How does a small protein hold on to an exposed strand edge flanked by charge? The site offers backbone groups ready for pairing and greasy side chains that favor nonpolar partners, but acidic and basic residues sit close by. A binder has to cover the greasy part without leaving charges badly matched.

The target is the type III pantothenate kinase from a PVC group bacterium, an enzyme that begins coenzyme A synthesis. The binder is a 65-residue minibinder. All structures here are computed models, and whether each edit helps or hurts binding is likewise a computed prediction that no experiment has checked.

Target sequence: MTSLVIDIGNTSTSAGYYRNGKVTSVGRCASRFRHLEEVVPIVTKKPVDAVVIASVVPPVNARWKKALKKLGLPKPLFVSCALELGVPVDYPKPDKIGADRLANAAAAAKLMGTPSVVCDFGTALTFDILDPVKGYKGGIICPGLPLMFDYLAEKTALLPHVEPVKTKAVVGRNTKQAMQIGARLGYRGMVREILRALENDFGVTDLPVCCTGGYAGWIFKDWDIAAVIDPKLTLRGVGIIGELNL
Starting binder sequence: FYINEESLDMTEEEFRKKVEKEVDSIVENFSPGLSPERKEEARQRLTERFMAIFRRWKAAMEESQ

Modelled complex:
């Protein structure tokens, strides 16, 4: 079965083609597209047997259904906690878990098993915890790296826009360097402390970590913490859930 | 240090060799105060963790066939 898999985020939507654990031909568009032509190049690359969607933007779901129907594509299956995920969910209000986080949990459970942690370096930095007995147990949410790279420049007169570059320095000698040190060293510190706390809670020393999001590689390169990085984790999870339910 | 989907293009032997090199570096830089025996235990534990993830991920890619 070949599935069109779609991840509708707050700003950007990604889509790809899922078959036998692989995601190919990944494309992106704005989540709030105005015209059908914006999505055609990314959703008409190959024939598909199914369409599966993880959406955290309910207002655009109807627009996606209409677009897919006009293009002669299958009626989409929407990821939710009511579907078979390949991992249990033990959370007070399971319907409040974002579909992207459910997809990430399904993929990480399959890739790494449990116990494990998904670390998503997106707009927010999120951790989702997979328990050996309870499955998806809950999560941790932190401000994301766009705060350091984009937001400070937008919201202050003197702080520049900065790029994710490596530095060996631990004390900035200009504003740009100070921000770059804060981004990498500060976020490494945040990640390490959170992972250490989770390891203590589980009573383990080597909690497996699966990461996604654009900054994951930059954080983990040349670092003494080991991780799996899968930039396609969410789309892979959407495909896994589709296979389990279709 | 991290592994990714491109790692799955390697044979198990190629992947093990890459992981052992990275784990050697991690253990020497992160745990310089450990005895040689404890360093070797850490190297073996980390290596086998990544080998298990590699095998599991590769099996998941083939499970739908």
């Amino acid at each position: 079965m070949t599935s069109l898999v779609i991840d509708i985020g707050n700003t950007s939507t990604s889509a790809g083609y899922y078959r036998n654990g692989k995601v190919t031909s990944v494309g992106r568009c704005a989540s709030r597209f105005r015209h059908l032509e914006e999505v055609v190049p990314i959703v008409t690359k190959k024939p598909v047997d199914a369409v599966v969607i993880a959406s955290v933007v309910p207002p655009v779901n109807a627009r996606w259904k209409k677009a897919l129907k006009k293009l002669g594509l299958p009626k989409p299956l929407f990821v939710s906690c009511a579907l078979e995920l390949g991992v249990p969910v033990d959370y007070p209000k399971p319907d409040k878990i974002g579909a992207d986080r459910l997809a990430n949990a399904a993929a990480a459970a399959k890739l790494m098993g449990t116990p494990s942690v998904v670390c998503d370096f997106g707009t927010a930095l999120t951790f989702d915890i997979l328990d050996p007995v309870k499955g998806y147990k809950g999560g941790i949410i932190c401000p994301g790296l766009p705060l350091m790279f984009d937001y400070l420049a937008e919201k202050t007169a003197l702080l520049p826009h900065v790029e994710p570059v490596k530095t060996k320095a631990v004390v900035g000698r200009n504003t740009k360097q100070a921000m770059q040190i804060g981004a990498r060293l500060g976020y490494r510190g945040m990640v390490r402390e959170i992972l250490r706390a989770l390891e203590n809670d589980f009573g383990v020393t080597d909690l497996p970590v699966c990461c996604t999001g654009g900054y994951a590689g930059w954080i983990f390169k040349d670092w003494d913490i080991a991780a799996v990085i899968d930039p396609k984790l969410t789309l892979r999870g959407v495909g896994i859930i589709g296979e389990l339910n279709l | 240090f991290y592994i990714n989907e491109e790692s799955l293009d390697m044979t198990e032997e190629e992947f093990r060799k890459k992981v052992e090199k990275e784990v050697d570096s991690i253990v020497e830089n992160f745990s310089p105060g450990l005895s040689p025996e404890r360093k070797e235990e850490a190297r073996q534990r980390l290596t086998e963790r990544f080998m298990a993830i590699f095998r599991r991920w590769k099996a998941a890619m083939e499970e739908s066939q």

In the starting model, binder residues F1 and I3 pair backbone to backbone with the target strand around W223, A227 and I229. Binder I53 and W57, on the third helix, cover target V228. Binder E5 forms salt bridges with target K232 and R236, and binder R49 lies by target D206. Each step below is compared with the reference, the best design so far, which at first is this starting design.

True or false: I3V, in the binder's first strand, would cost the binder some of its binding to the target.

Prediction: False; it gains binding, by a large margin. Both side chains pack on target V228, and both residues pair with the backbone of target A227 and I229. Nearby, F1 swaps its pairing with the target strand for a backbone hydrogen bond to target D222. These contacts don't explain so large a gain. V3 joins the reference.

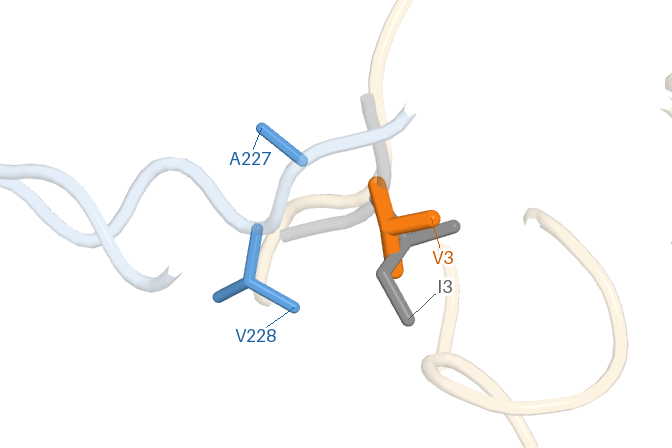
The edit I3V, with the old side chain in gray, the new one in orange, and target A227 and V228 in blue. Each close-up shows one of several predicted models, with close polar atoms joined by dashes; a bond that most other predictions lack is treated as absent in the text.

What happens to binding of the target when the binder carries Y2M, F30D and R49A together?

Prediction: Binding probably stays level. M2 keeps Y2's packing on target G217, K221 and I229. D30, on the second helix, gives up packing on target W223 and sets an acid near target D224. A49 loses R49's salt bridge with target D206, but binder R45 forms one there, which may offset part of the loss. The reference stands.

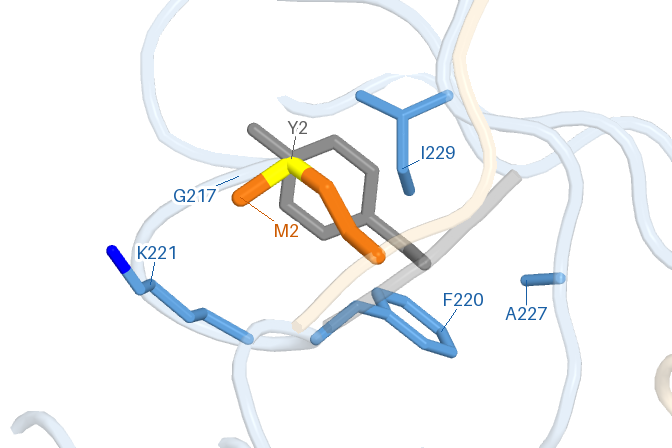
The edit Y2M, shown with target G217, F220, K221, A227 and I229.

Would you be so kind as to tell me whether the F1M variant of this binder binds the target more tightly or more loosely than the reference does?

Prediction: More loosely, unfortunately, and by a lot. F1 has one backbone hydrogen bond, to target D222; M1 instead pairs with the backbone of target F220 and W223. Binder V3 loses its packing on target V228. Since the first position gains pairing, the contacts don't clearly account for the drop. F1 stays.

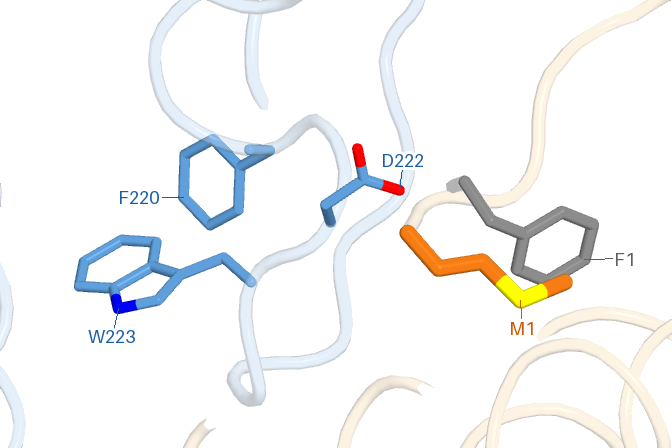
The edit F1M, shown with target F220, D222 and W223.

Would you expect S31Y with R49K to destabilise the binder–target complex?

Prediction: No, the complex is likely stabilised, by a plain margin. S31, in a loop, has no steady target contact, while Y31 packs on target D224 and hydrogen-bonds to it. K49 gives up R49's salt bridge with target D206 and touches the area only lightly. Tyrosine's added size and polar group may help, but the two edits aren't tested apart. Both join the reference.

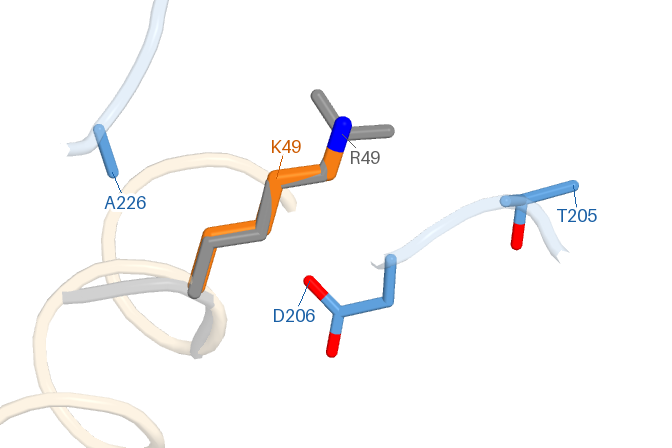
The edit R49K, shown with target T205, D206 and A226.

True or false: F1M, S25G and F30L together would cost the binder some of its binding to the target.

Prediction: True, binding is lost, to a plain degree. M1 drops the backbone hydrogen bond to target D222 and makes only light contacts, which may be part of the cause. L30 keeps the packing on target W223 and D224, and position 25 meets no target residue before or after. The reference is unchanged.

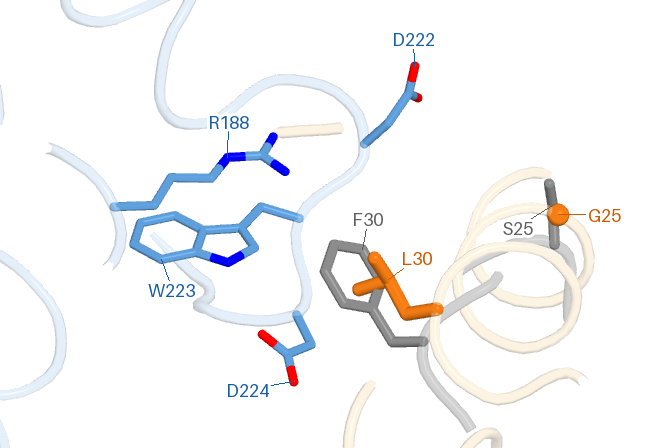
The edits F30L and S25G, shown with target R188, D222, W223 and D224.

What happens to binding of the target when the binder carries F1M, V3I and I26L?

Prediction: Binding probably deteriorates, and greatly. M1 pairs with the backbone of target F220, W223 and A227, and I3 keeps V3's pairing with A227 and I229. But I3 no longer packs on target V228, and L26, on the second helix, loses target D224 while keeping D222 and W223. Thinner side-chain packing may outweigh the added pairing. None of the three is kept.

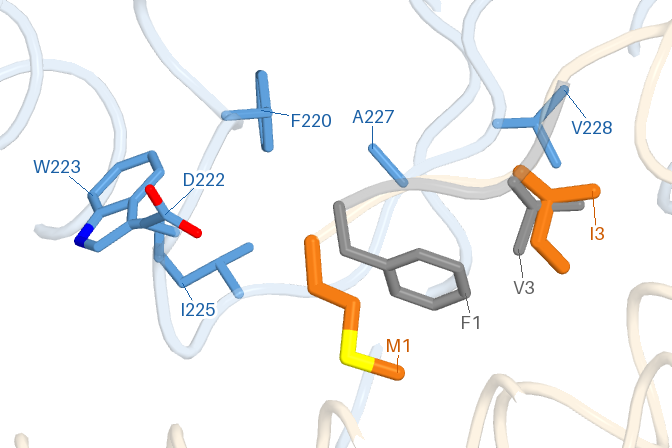
The edits F1M and V3I, shown with target F220, D222, W223, I225, A227 and V228.

Would you be so kind as to tell me whether the I26P, F30Y, L46D variant binds the target more tightly or more loosely than the reference does?

Prediction: More loosely, by a wide margin. Y30 adds a hydrogen bond to target R188, yet P26 loses I26's contact with target D224, D46 loses L46's packing on that same residue, and binder Y31 no longer packs there. Proline fits poorly within a helix, so P26 may disturb this one, though the edits aren't separated. The reference stays as it is.

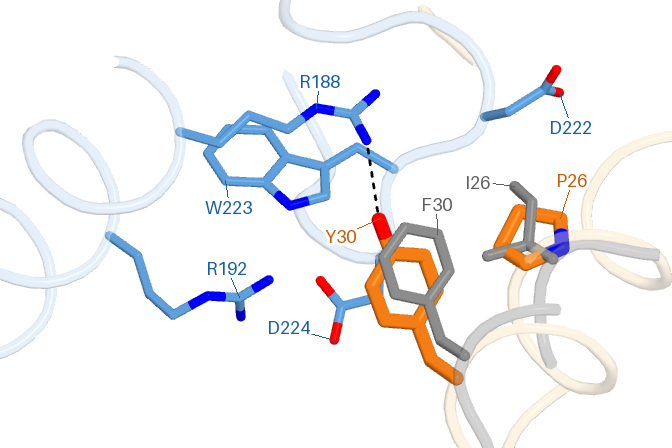
The edits F30Y and I26P, shown with target R188, R192, D222, W223 and D224.

Would you expect F1M with N4T to destabilise the binder–target complex?

Prediction: Yes, the complex is likely destabilised, to a plain degree. M1 pairs with the backbone of target F220 and W223, and binder K49 gains a salt bridge with target D206. Against that, binder V3 loses target V228 and I53 loses P208. Position 4, in a loop, grazes target I229 either way. The contacts point in both directions and don't settle the cause. Neither edit is adopted.

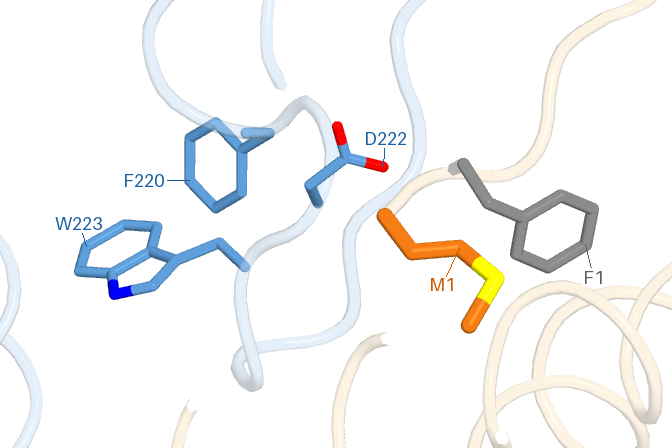
The edit F1M, shown with target F220, D222 and W223.

True or false: Y2G, F50Q and W57Y together would cost the binder some of its binding to the target.

Prediction: True, binding is lost, and heavily. G2 has no side chain to cover target G217 and K221 as Y2 does. Q50 only grazes target A226, where F50 packs, and Y57 keeps L111 and V228 but loses M112 and D230. The shared loss of nonpolar surface is a likely reason, though no single edit can be blamed. The reference holds.

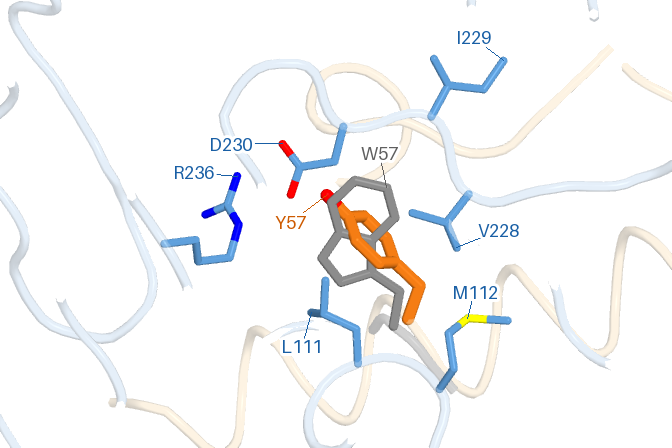
The edit W57Y, shown with target L111, M112, V228, I229, D230 and R236.

What happens to binding of the target when the binder carries E5D and N29P?

Prediction: Binding probably deteriorates, by a large margin. E5, on the first helix, bridges target K232 and R236; D5 keeps only R236, perhaps because its side chain is shorter. Position 29 has no target contact before or after, but proline may still strain the second helix, so the blame can't be assigned. The reference keeps E5 and N29.

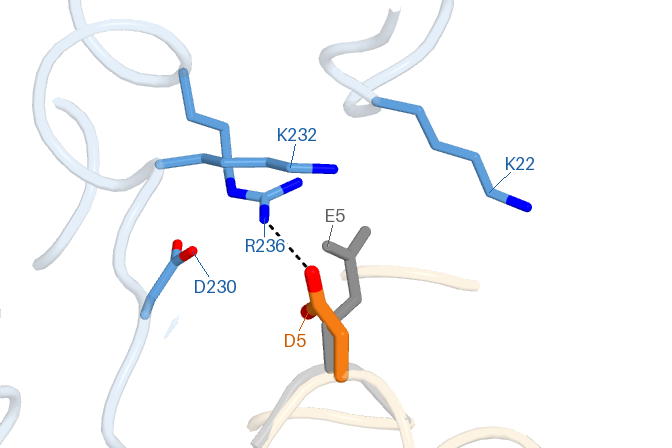
The edit E5D, shown with target K22, D230, K232 and R236.

Would you be so kind as to tell me whether the N4T, Q44E variant binds the target more tightly or more loosely than the reference does?

Prediction: Neither; it binds about as well. T4 brushes target I229 as lightly as N4 does, and position 44, on the third helix, meets no target residue with either side chain. Edits with so little contact to lose plausibly change little. The reference is kept.

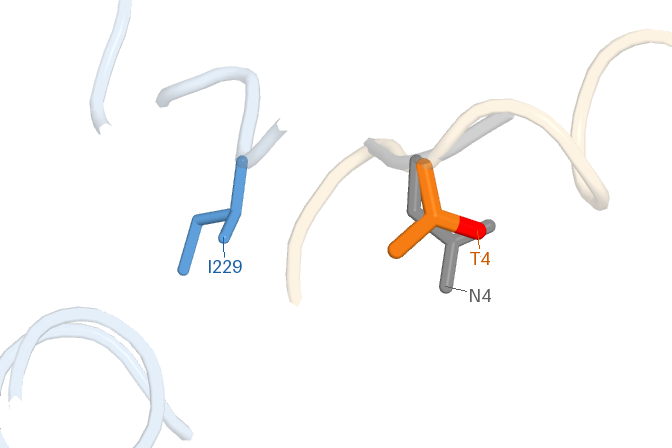
The edit N4T, shown with target I229.

Would you expect F1M, F50M and I53L together to destabilise the binder–target complex?

Prediction: No, the complex is likely stabilised, to a plain degree. M1 now pairs with the backbone of target F220, W223, I225 and A227 and packs on A226. M50 keeps F50's packing on A226. L53 loses M112 but still covers P208, A226, A227 and V228. F1M falls short in every earlier step that includes it, so its new partners may matter; the trio can't be split. All three join the reference.

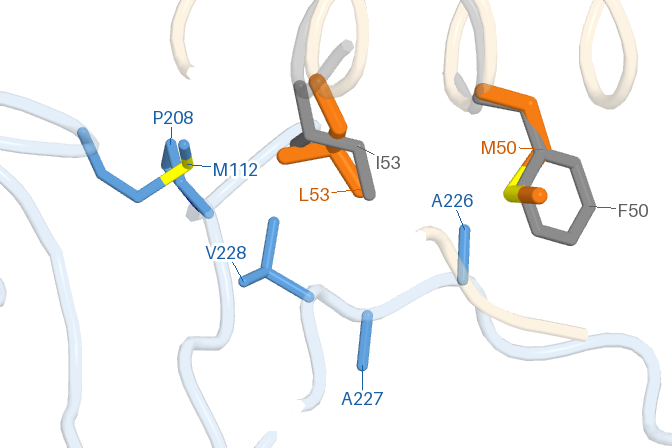
The edits I53L and F50M, shown with target M112, P208, A226, A227 and V228.

True or false: Y2L, L53D and Q65G together would cost the binder some of its binding to the target.

Prediction: True, binding is lost, by a large margin. D53 keeps only target V228 and loses P208, A226 and A227; a charge suits these nonpolar neighbors badly, which is a likely contributor. L2 gives up Y2's contacts with target G217 and K221 but gains A227. G65, at the tail, keeps only a light touch on N20. The reference is unchanged.

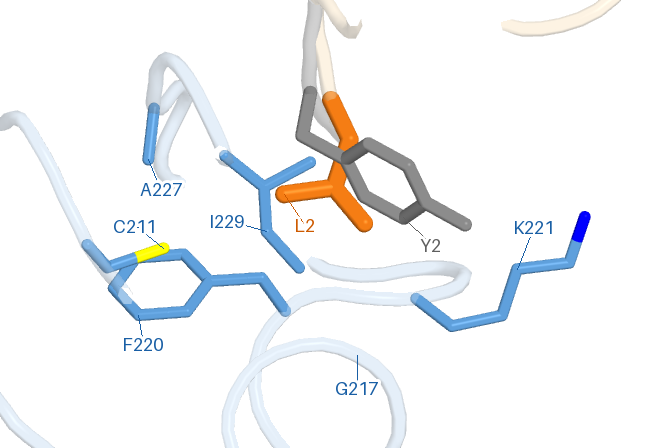
The edit Y2L, shown with target C211, G217, F220, K221, A227 and I229.

What happens to binding of the target when the binder carries M1F and L53I, with M50 left in place?

Prediction: Binding probably deteriorates, and greatly. F1 keeps all four of M1's backbone partners and packs more widely, on target D224, I225 and A226. I53, however, only grazes A226 and V228, where L53 packs firmly on four residues. That lost packing is the likelier cause, though the edits come as a pair. M1 and L53 stay.

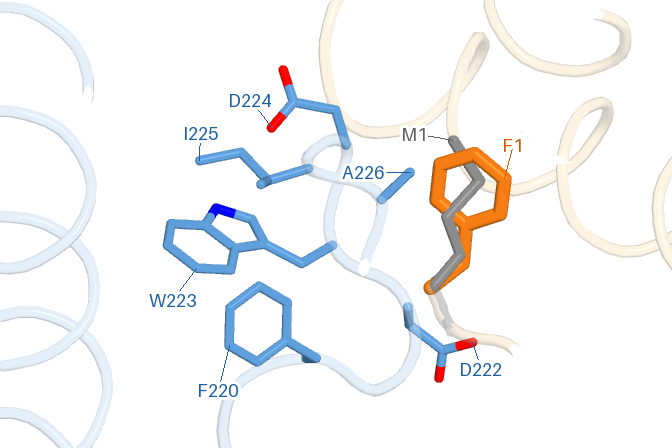
The edit M1F, shown with target F220, D222, W223, D224, I225 and A226.

Would you be so kind as to tell me whether the E40A variant binds the target more tightly or more loosely than the reference does?

Prediction: Neither; it binds about as well. Position 40 lies on the third helix without a steady target contact, so removing its charge takes nothing from the interface. E40 remains.

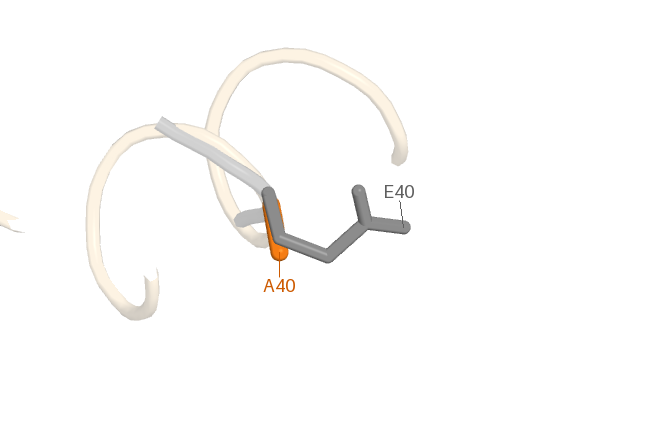
The edit E40A, with no target residue close enough to be drawn.

Would you expect R56E to destabilise the binder–target complex?

Prediction: Yes, the complex is likely destabilised, to a plain degree. On the third helix, R56 packs on target M112 and its side chain hydrogen-bonds to that residue's backbone. E56 keeps the packing but not the hydrogen bond, a likely reason for the loss. A new salt bridge from binder R45 to target D206 doesn't make up for it. R56 stays.

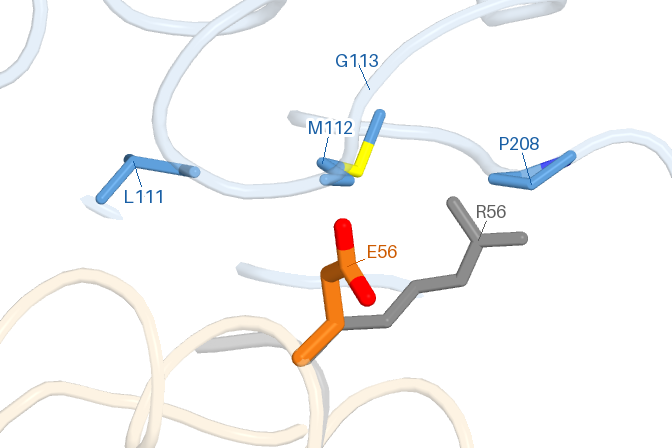
The edit R56E, shown with target L111, M112, G113 and P208.

True or false: D9E, D24A and R38E together would cost the binder some of its binding to the target.

Prediction: False; binding is retained at about the same level. The three positions, one on each helix, have no steady target contact before or after, so even the charge reversal at position 38 leaves the interface alone. The reference stands.

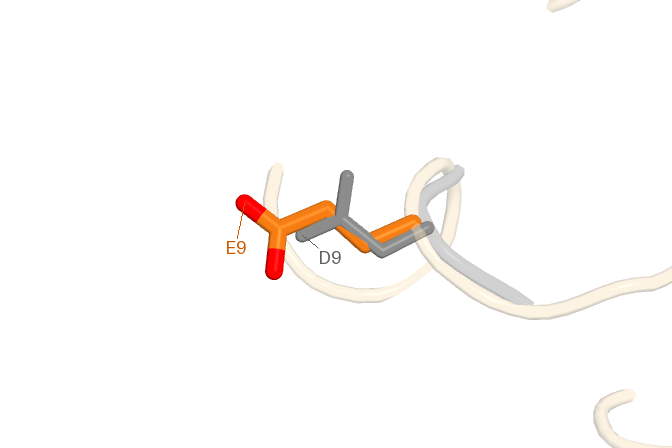
The edit D9E, with no target residue close enough to be drawn.

What happens to binding of the target when the binder carries F30L alone?

Prediction: Binding probably stays level. L30 packs on target W223 and D224 just as F30 does, and binder L46 gains contact with D224. Nonpolar bulk seems to be enough here, with no need for an aromatic ring. F30 is kept.

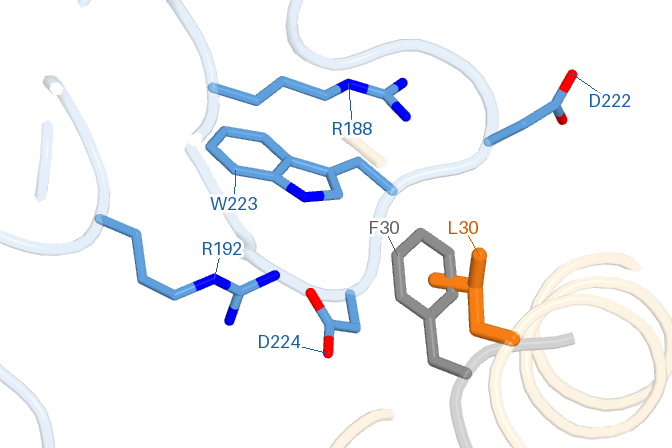
The edit F30L, shown with target R188, R192, D222, W223 and D224.

The best design overall is therefore the one set by the step with F1M, F50M and I53L, which also carries I3V, S31Y and R49K. Its predicted binding is far stronger than that of the starting design.

Final binder sequence: MYVNEESLDMTEEEFRKKVEKEVDSIVENFYPGLSPERKEEARQRLTEKMMALFRRWKAAMEESQ

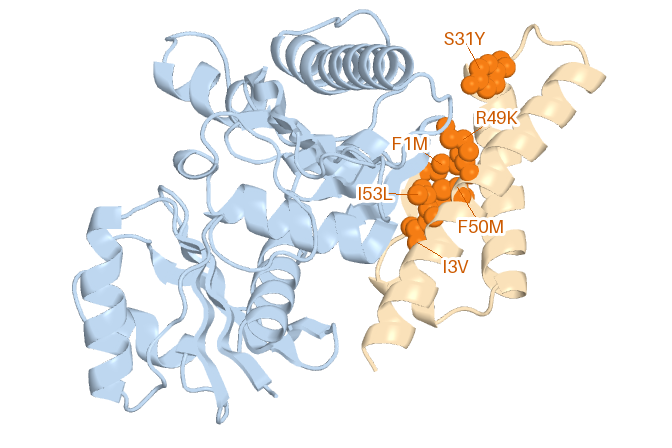
The whole final complex, with the target in pale blue, the binder in pale orange, and the side chains that differ from the start as orange spheres.

What does this target want from a binder? The predictions favor a first strand that pairs with the target backbone between F220 and I229, with valine at position 3. Methionine at position 1 is favored only alongside M50 and L53. Position 2 seems to suit a sizeable side chain: methionine is tolerated in a mixed step, while glycine and leucine appear only in losing ones.

On the third helix, positions 50, 53 and 57 call for nonpolar bulk over A226, V228 and L111. Leucine looks best at 53, and tryptophan has the better record at 57, though those comparisons all involve combined edits. Arginine at 56 has firmer support, because R56E is tested alone. Glutamate at 5 suits K232 and R236, and tyrosine at 31 with lysine at 49 is favored as a pair.

Position 30 is forgiving, with leucine matching phenylalanine. Position 40 is free to change, and 9, 24, 38 and 44 appear to be as well. The main things to avoid are a charge at 53, an acid at 56 and, more tentatively, proline in the second helix.